# A nanobody against the kinase RsbW

We began with a nanobody that sat against a largely helical face of RsbW, a serine/threonine-protein kinase from Arthrobacter.

The target: MSGDREPVIHEGEASPGFVDEVLDALETLWLSAPSVPAEDRTLFMLAVSEVTTNIVQHSEPGVRVQVRLSADEGQLRAVVRDTAPAVVLDLESAELPDAESESGRGLALTVAVLDEFRHDGTEDGNLWTLRRSFGTAPR

The starting nanobody: QLQLVESGGGLVQAGGSLRLSCTASGGIGDMGWFRQGPGKEREFVAFIYSASGRTYYADSVKGRFTISRDNAKNTLYLQMNSLKSEDTAVYYCAAIAYSGGQWLLVWGKGTRVTVSS

This is the structural model for those sequences.
């Protein structure tokens, strides 16, 4: 049935070049999803770049990252898995109760432009979920 | 509350250059430029992350436009070289700001750039 697209999957080591590889994967997604408005593509790309940059910058050598990208039923999604030790992240701190707090700056764009941003620690590492609705889809 | 004030727009001949400025009234995070040409949807031009300094450009402006910021002046710049008639648009500054307990993308009122042939 229409509406189910294969996700774009990219994985590699958490290294300086990985973020650019993910941006290339997003270009592949756009070819298969031409109806996504340009502004939504840009804002989603900026959020994915911010999250993947943070993972790479804070990862030890040998950490693996997998990014699963999809555009389906009016939703842009990125599911990011990494093998770094599970971090303890307070997403309320990422939204900054105090405008001068340092803890939210690294993810402020992500929180500002996404409809959903989640982090879950697992026994095997971290799971990051990013979602932005577009068109007439529910937020 | 964060306010964004753009300046530097005007009429310029094709092939010419122009520098846009956007001054923020408060603490600023990530910032960028968007534009809206006649009869078109607003489109991305350039973005700069405050923490990393990483920049991104739309393909249509790569090599011709340069985004930069002066943190001491809370000012974002867009240097536009080799201007084309297709660059005619209202240019909007955008910034990530904290307001009402949440992070938001805030927009300026825009500055008009007209490129004559």
């Amino acid at each position: 049935m229409s509406g189910d697209r294969e996700p774009v999957i990219h994985e590699g080591e958490a290294s300086p070049g990985f973020v650019d590889e993910v941006l290339d994967a997003l270009e592949t997604l756009w070819l298969s999803a031409p109806s996504v408005p340009a502004e939504d593509r840009t804002l989603f790309m900026l959020a994915v770049s911010e999250v993947t940059t943070n993972i790479v910058q804070h990862s030890e050598p040998g950490v693996r990252v997998q990014v699963r990208l999809s555009a389906d039923e009016g939703q842009l999604r990125a599911v990011v898995r990494d093998t770094a030790p599970a971090v303890v992240l307070d997403l309320e701190s990422a939204e900054l109760p105090d405008a001068e707090s340092e803890s939210g700056r690294g993810l402020a764009l992500t929180v500002a432009v996404l409809d959903e941003f989640r982090h879950d620690g697992t026994e095997d590492g971290n799971l990051w979920t990013l979602r932005r609705s577009f068109g007439t889809a529910p937020r | 509350q964060l306010q964004l004030v753009e300046s530097g727009g005007g009429l310029v001949q094709a092939g010419g250059s122009l520098r846009l400025s956007c001054t923020a009234s408060g603490g600023i995070g990530d910032m960028g430029w968007f534009r809206q040409g006649p009869g078109k949807e607003r489109e991305f031009v350039a973005f700069i992350y405050s923490a990393s300094g990483r920049t991104y450009y739309a393909d249509s402006v790569k090599g011709r436009f340069t985004i930069s910021r002066d943190n001491a002046k809370n000012t974002l710049y867009l240097q536009m070289n080799s201007l084309k008639s297709e660059d005619t648009a209202v240019y909007y500054c955008a910034a990530i700001a904290y307001s009402g307990g949440q992070w938001l993308l805030v927009w300026g009122k825009g500055t008009r750039v007209t490129v004559s042939s």

Numbering runs sequentially along each chain, without an antibody scheme. Structures and binding changes alike were predicted, never measured.

The binder's Phe47, Tyr49 and Tyr56 gathered around target Leu46, while its Ile96 and Trp103 covered target Ala108 and Ala112. Binder Arg42 formed a salt bridge with target Glu39, and binder Asp30 lay near the like charge of target Glu50. Each variant was built on the running best, initially this design.

## Tyr49→Glu/Leu104→Val

With Tyr49→Glu/Leu104→Val, predicted affinity was far lower. Tyr49 had rested against target Leu46 and Glu50 and hydrogen-bonded to the Leu46 backbone; Leu104 had only grazed target Ala112. The variant could not be placed reliably, so repulsion from Glu50 was only a possibility.

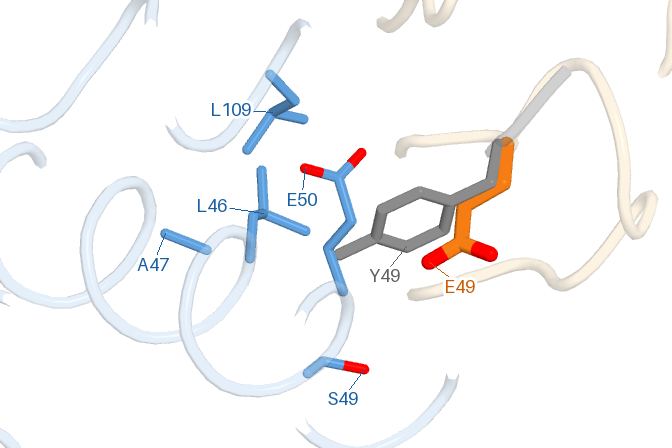
Tyr49→Glu overlaid on the earlier pose, old side chain gray and new orange, with target Leu46, Glu50 and Leu109 in blue. In every panel, a dashed line is a polar contact in that particular model; the discussion ignores those that don't recur across predictions.

## Tyr49→Ser/Leu105→Thr

Tyr49→Ser/Leu105→Thr ranked far lower, with no dependable placement. These smaller, polar side chains may have left target Leu46 and Leu43, the respective partners of Tyr49 and Leu105, less well covered.

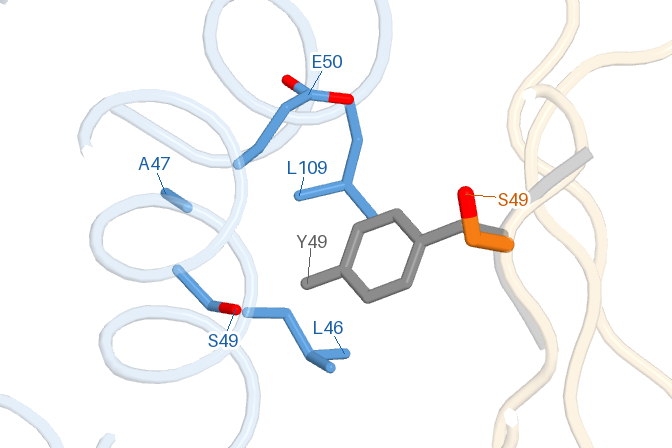
Tyr49→Ser overlaid near target Leu46 and Glu50.

## Phe47→Tyr/Arg54→Lys

Phe47→Tyr/Arg54→Lys was computed to be strongly unfavorable. Phe47 had met target Leu46 and Leu109, and Arg54 target Val19. The new arrangement was uncertain, though burying a hydroxyl among leucines could be costly.

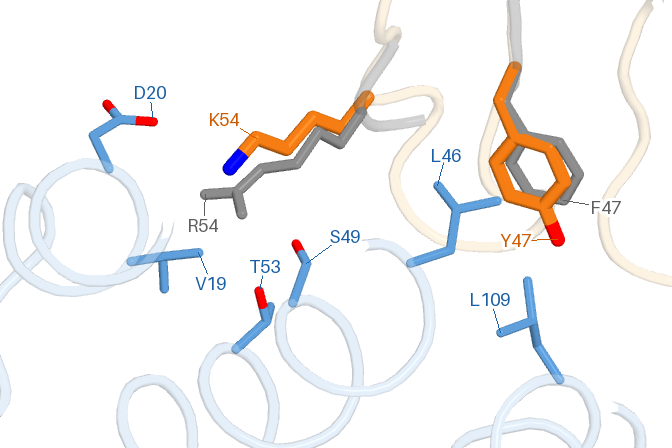
Phe47→Tyr/Arg54→Lys overlaid near target Val19, Leu46 and Leu109.

## Tyr98→Ile/Leu104→Asp

Tyr98→Ile/Leu104→Asp was expected to hurt badly, and gave no trustworthy structure. Losing the ring against target Glu95 might have mattered, as might adding a charge near nonpolar target Ala112.

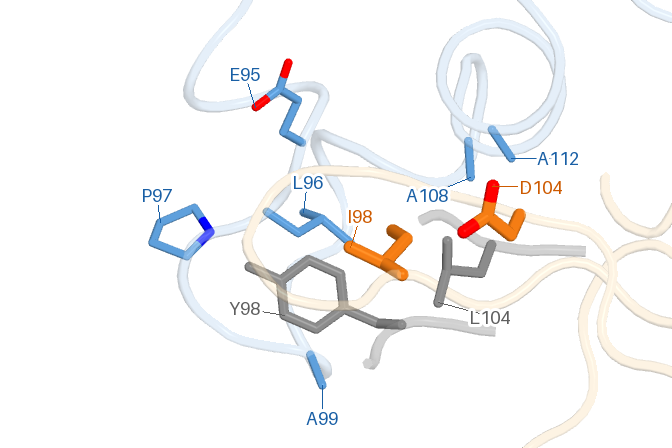
Tyr98→Ile/Leu104→Asp overlaid near target Glu95 and Ala112.

## Asp30→Ile/Arg54→Lys

Predicted affinity was much lower for Asp30→Ile/Arg54→Lys. Removing the acid near target Glu50 could have eased repulsion, while lysine altered the side chain touching target Val19. Without a reliable pose, neither change could be singled out.

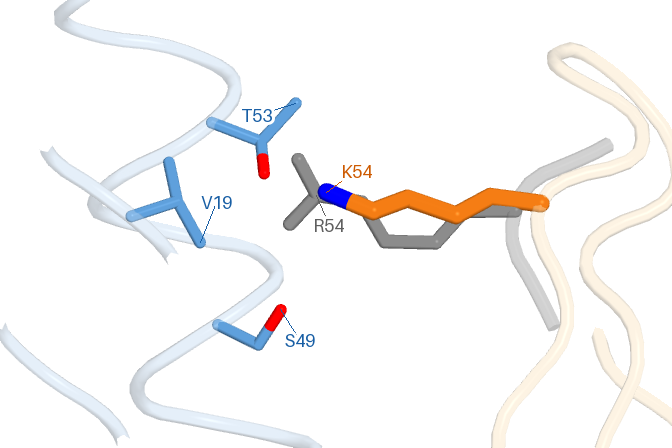
Arg54→Lys overlaid near target Val19, Ser49 and Thr53.

## Arg54→Lys/Tyr98→Arg

Arg54→Lys/Tyr98→Arg ranked far below the running best. Packing against target Val19 and Glu95 gave way to glancing contacts: Lys54 with target Asp20, and Arg98 with target Glu92 and Ser93. Binder Tyr56 also lost its packing against target Ser49, suggesting a looser fit.

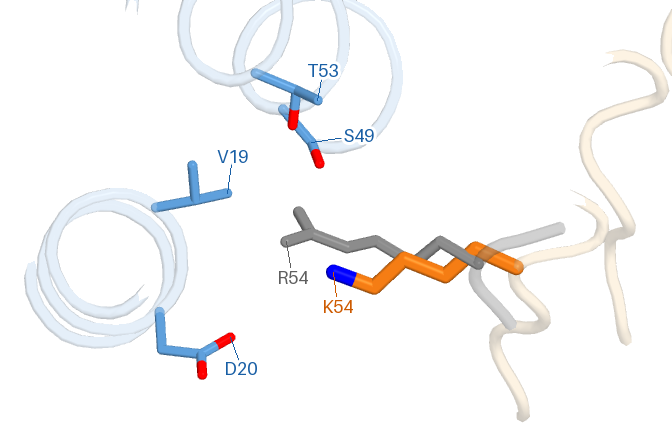
Arg54→Lys with target Val19 and Asp20.

## Tyr56→Thr/Tyr98→Ile

Tyr56→Thr/Tyr98→Ile was computed to be unfavorable. The binder shifted: position 56 left target Leu23, Leu46 and Ser49 for Gly104 and Arg105, and Ile98 met target Leu91. The binder's Arg42 salt bridge and its Leu105 contact with target Leu43 disappeared. Threonine may have been too short to hold the original patch.

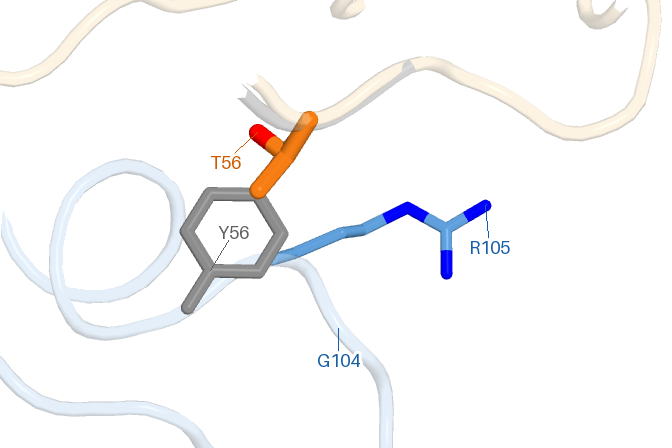
Tyr56→Thr near target Gly104 and Arg105, with the old binder overlaid on the new pose.

## Ile96→Tyr/Tyr98→Val

For Ile96→Tyr/Tyr98→Val, predicted affinity was far lower and the placement unresolved. Ile96 had nestled against target Ala108, Leu109 and Ala112, where a ring might not fit, though losing Tyr98 could also have contributed.

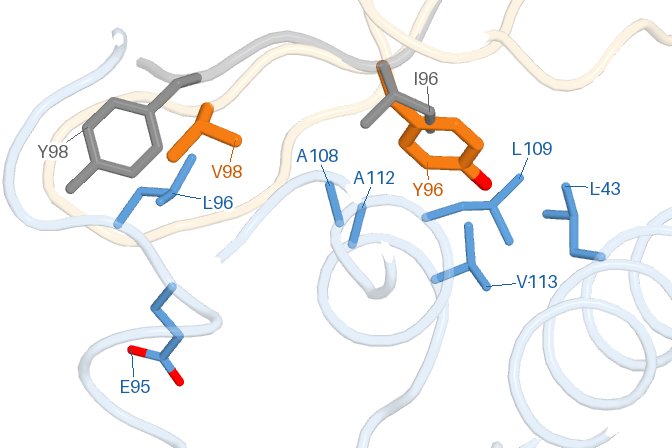
Ile96→Tyr/Tyr98→Val overlaid near target Glu95, Ala108, Leu109 and Ala112.

## Tyr56→Leu/Tyr98→Lys

Tyr56→Leu/Tyr98→Lys ranked higher and replaced the starting design as the running best. Leu56 gave up the hydrogen bond to target Ser49 and only brushed that residue and target Leu23, Met45 and Leu46. Lys98 traded target Glu95 for light contact with Ala94 and Leu96.

The gains appeared elsewhere: binder Phe44 reached target Met45, and binder Arg54 reached target Thr53. Perhaps leucine, unlike threonine, kept a hold on the hydrophobic patch while letting its neighbors settle. Neither change was tested alone, and both were carried forward.

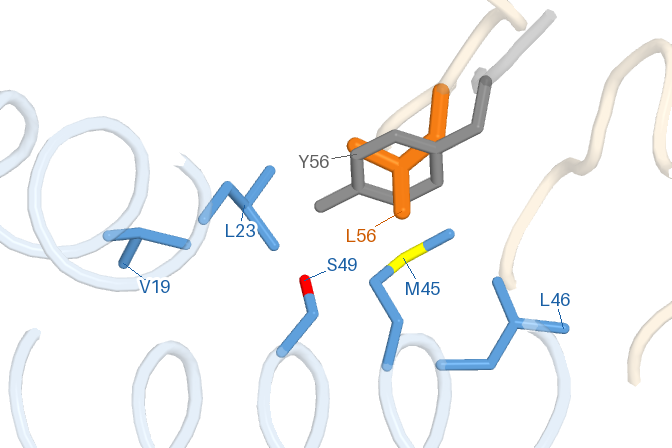
Tyr56→Leu with target Leu23, Met45, Leu46 and Ser49.

## Tyr49→Leu

On its own, Tyr49→Leu was expected to hurt. Leucine lay against target Ser49 and Glu50 but lost both the packing and the backbone hydrogen bond with target Leu46, suggesting that hydrophobicity alone was insufficient here. Binder Arg54 gained a hydrogen bond to the backbone of target Pro16, while binder Arg42 lost its salt bridge.

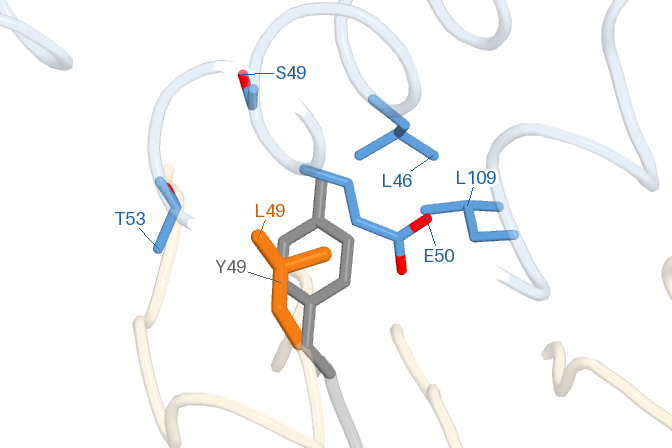
Tyr49→Leu with target Leu46, Ser49 and Glu50.

## Phe47→Tyr/Tyr49→Leu

Together, Phe47→Tyr/Tyr49→Leu ranked far lower. Tyr47 retained target Leu46 and Leu109, but Leu49 left Leu46 to lie against target Glu50 and Thr53, and binder Asp30 lost Leu109. Since Tyr49→Leu alone had cost less, the hydroxyl at 47 probably added a penalty.

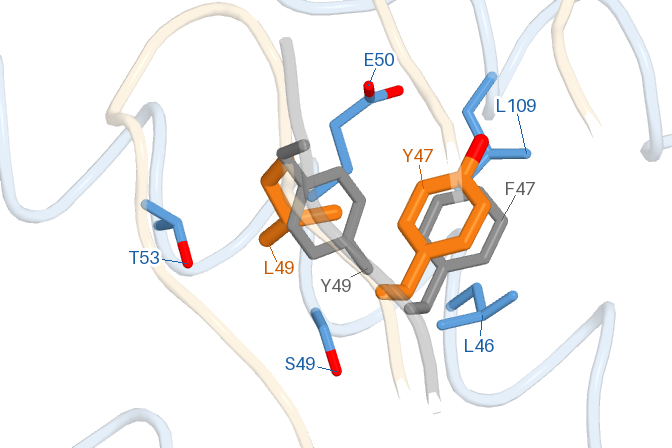
Phe47→Tyr/Tyr49→Leu with target Leu46, Glu50, Thr53 and Leu109.

## Asp30→Ala/Phe47→Met

Asp30→Ala/Phe47→Met was computed to be highly unfavorable, leaving the complex poorly defined. Both original residues had touched target Leu109, which a short alanine and a flexible methionine might cover less well.

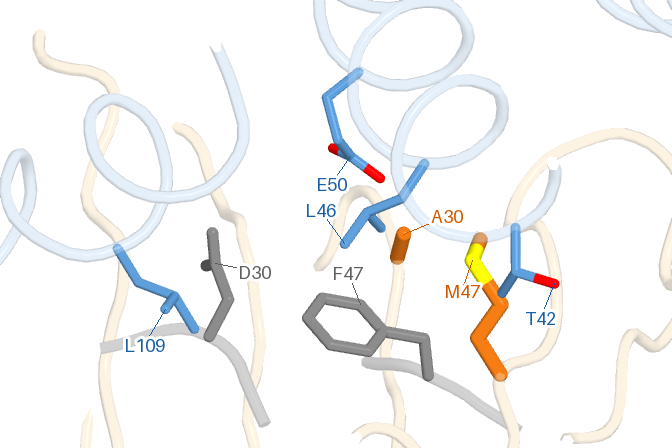
Asp30→Ala/Phe47→Met overlaid near target Leu46, Glu50 and Leu109.

## Ile96→Trp

Ile96→Trp left predicted affinity far lower, with no credible docking. As with tyrosine earlier, a large ring probably crowded the helix bearing target Ala108, Leu109 and Ala112, and this time no second change clouded the comparison.

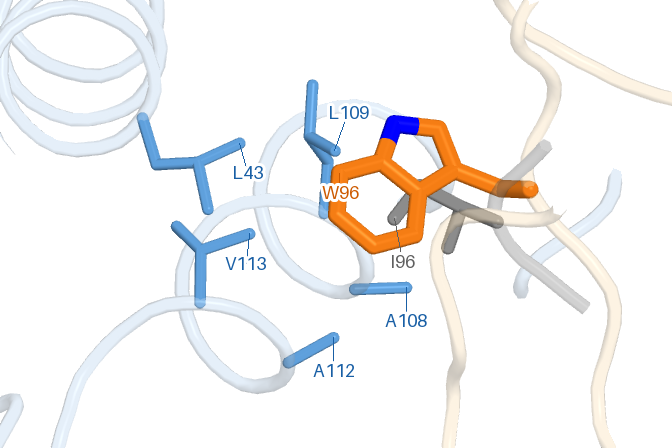
Ile96→Trp with target Ala108, Leu109 and Ala112.

## Gly29→Pro

Gly29→Pro was expected to help, and joined the running best. Neither residue touched the target steadily, yet the pose shifted. Binder Tyr49 added contact with target Leu109 and a hydrogen bond to the backbone of target Glu50, and binder Arg54 hydrogen-bonded to target Gln57. Binder Asp30 no longer sat close to Glu50's charge.

In exchange, the binder lost its Arg42 salt bridge and its Phe44 contact with target Thr42. Proline restricts the backbone, so it may have acted by reshaping its loop.

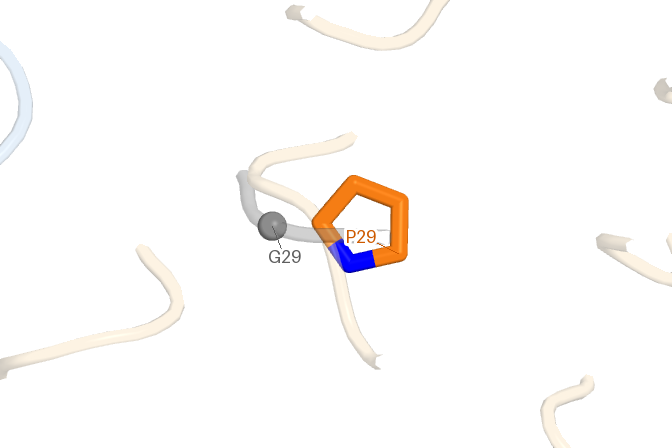
Gly29→Pro, with the old binder overlaid on the new pose and no target residue near enough to draw.

## Arg54→Thr

Arg54→Thr ranked much lower and could not be positioned with confidence. Arginine had lain along target Thr53 and Gln57, hydrogen-bonding to the latter; threonine probably lacked the reach.

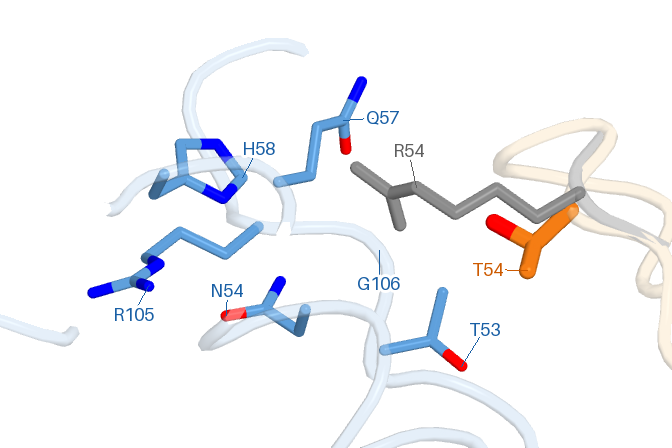
Arg54→Thr overlaid near target Thr53 and Gln57.

## Tyr49→Glu

Tyr49→Glu alone was computed to be very unfavorable, and its pose was uncertain. It removed a side chain that had touched target Leu46, Glu50 and Leu109 and hydrogen-bonded to the backbone of the first two. Charge repulsion may have contributed, but neutral replacements had also ranked lower, pointing to the loss of tyrosine itself.

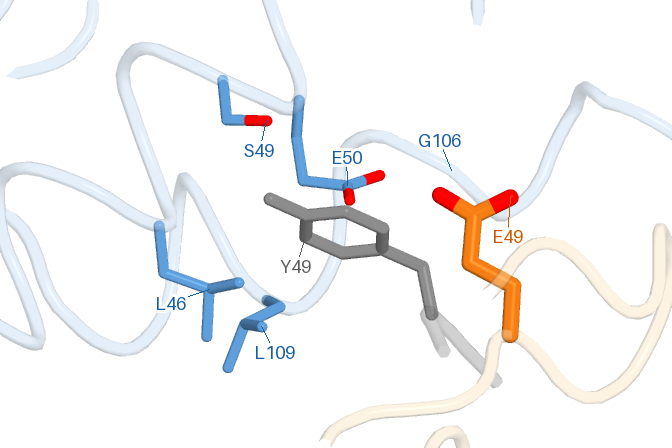
Tyr49→Glu with target Leu46, Glu50 and Leu109.

## Gly29→Pro/Tyr56→Leu/Tyr98→Lys

The best design overall carried Gly29→Pro/Tyr56→Leu/Tyr98→Lys. It ranked higher than the start, and its interface was predicted with confidence.

Its sequence: QLQLVESGGGLVQAGGSLRLSCTASGGIPDMGWFRQGPGKEREFVAFIYSASGRTLYADSVKGRFTISRDNAKNTLYLQMNSLKSEDTAVYYCAAIAKSGGQWLLVWGKGTRVTVSS

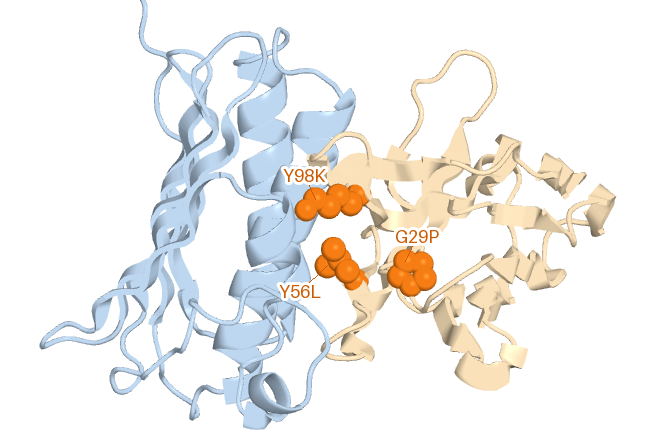
The whole final complex, target pale blue and binder pale orange, with Pro29, Leu56 and Lys98 as orange spheres.

So what did this target want? The predictions favored aromatic cover over target Leu46 and Leu109: phenylalanine at binder position 47, and at 49 a tyrosine that also hydrogen-bonded to the target backbone. They favored a long hydrogen-bond donor, arginine, at 54, reaching target Thr53 and Gln57. Leucine at 56, against target Leu23 and Ser49, did well when paired with lysine at 98, and proline at 29 was favored without steady contact of its own. Around this core, the binder's Phe34, Phe44, Trp103 and Leu105 supplied nonpolar contacts, and its Lys62 formed a salt bridge with target Asp20, although binder Asp59 brought a like charge close by.

The predictions argued against replacing the binder's Tyr49, shortening its Arg54, adding a hydroxyl at 47, or putting a bulky ring at 96, even though Ile96 was no longer among the final contacts.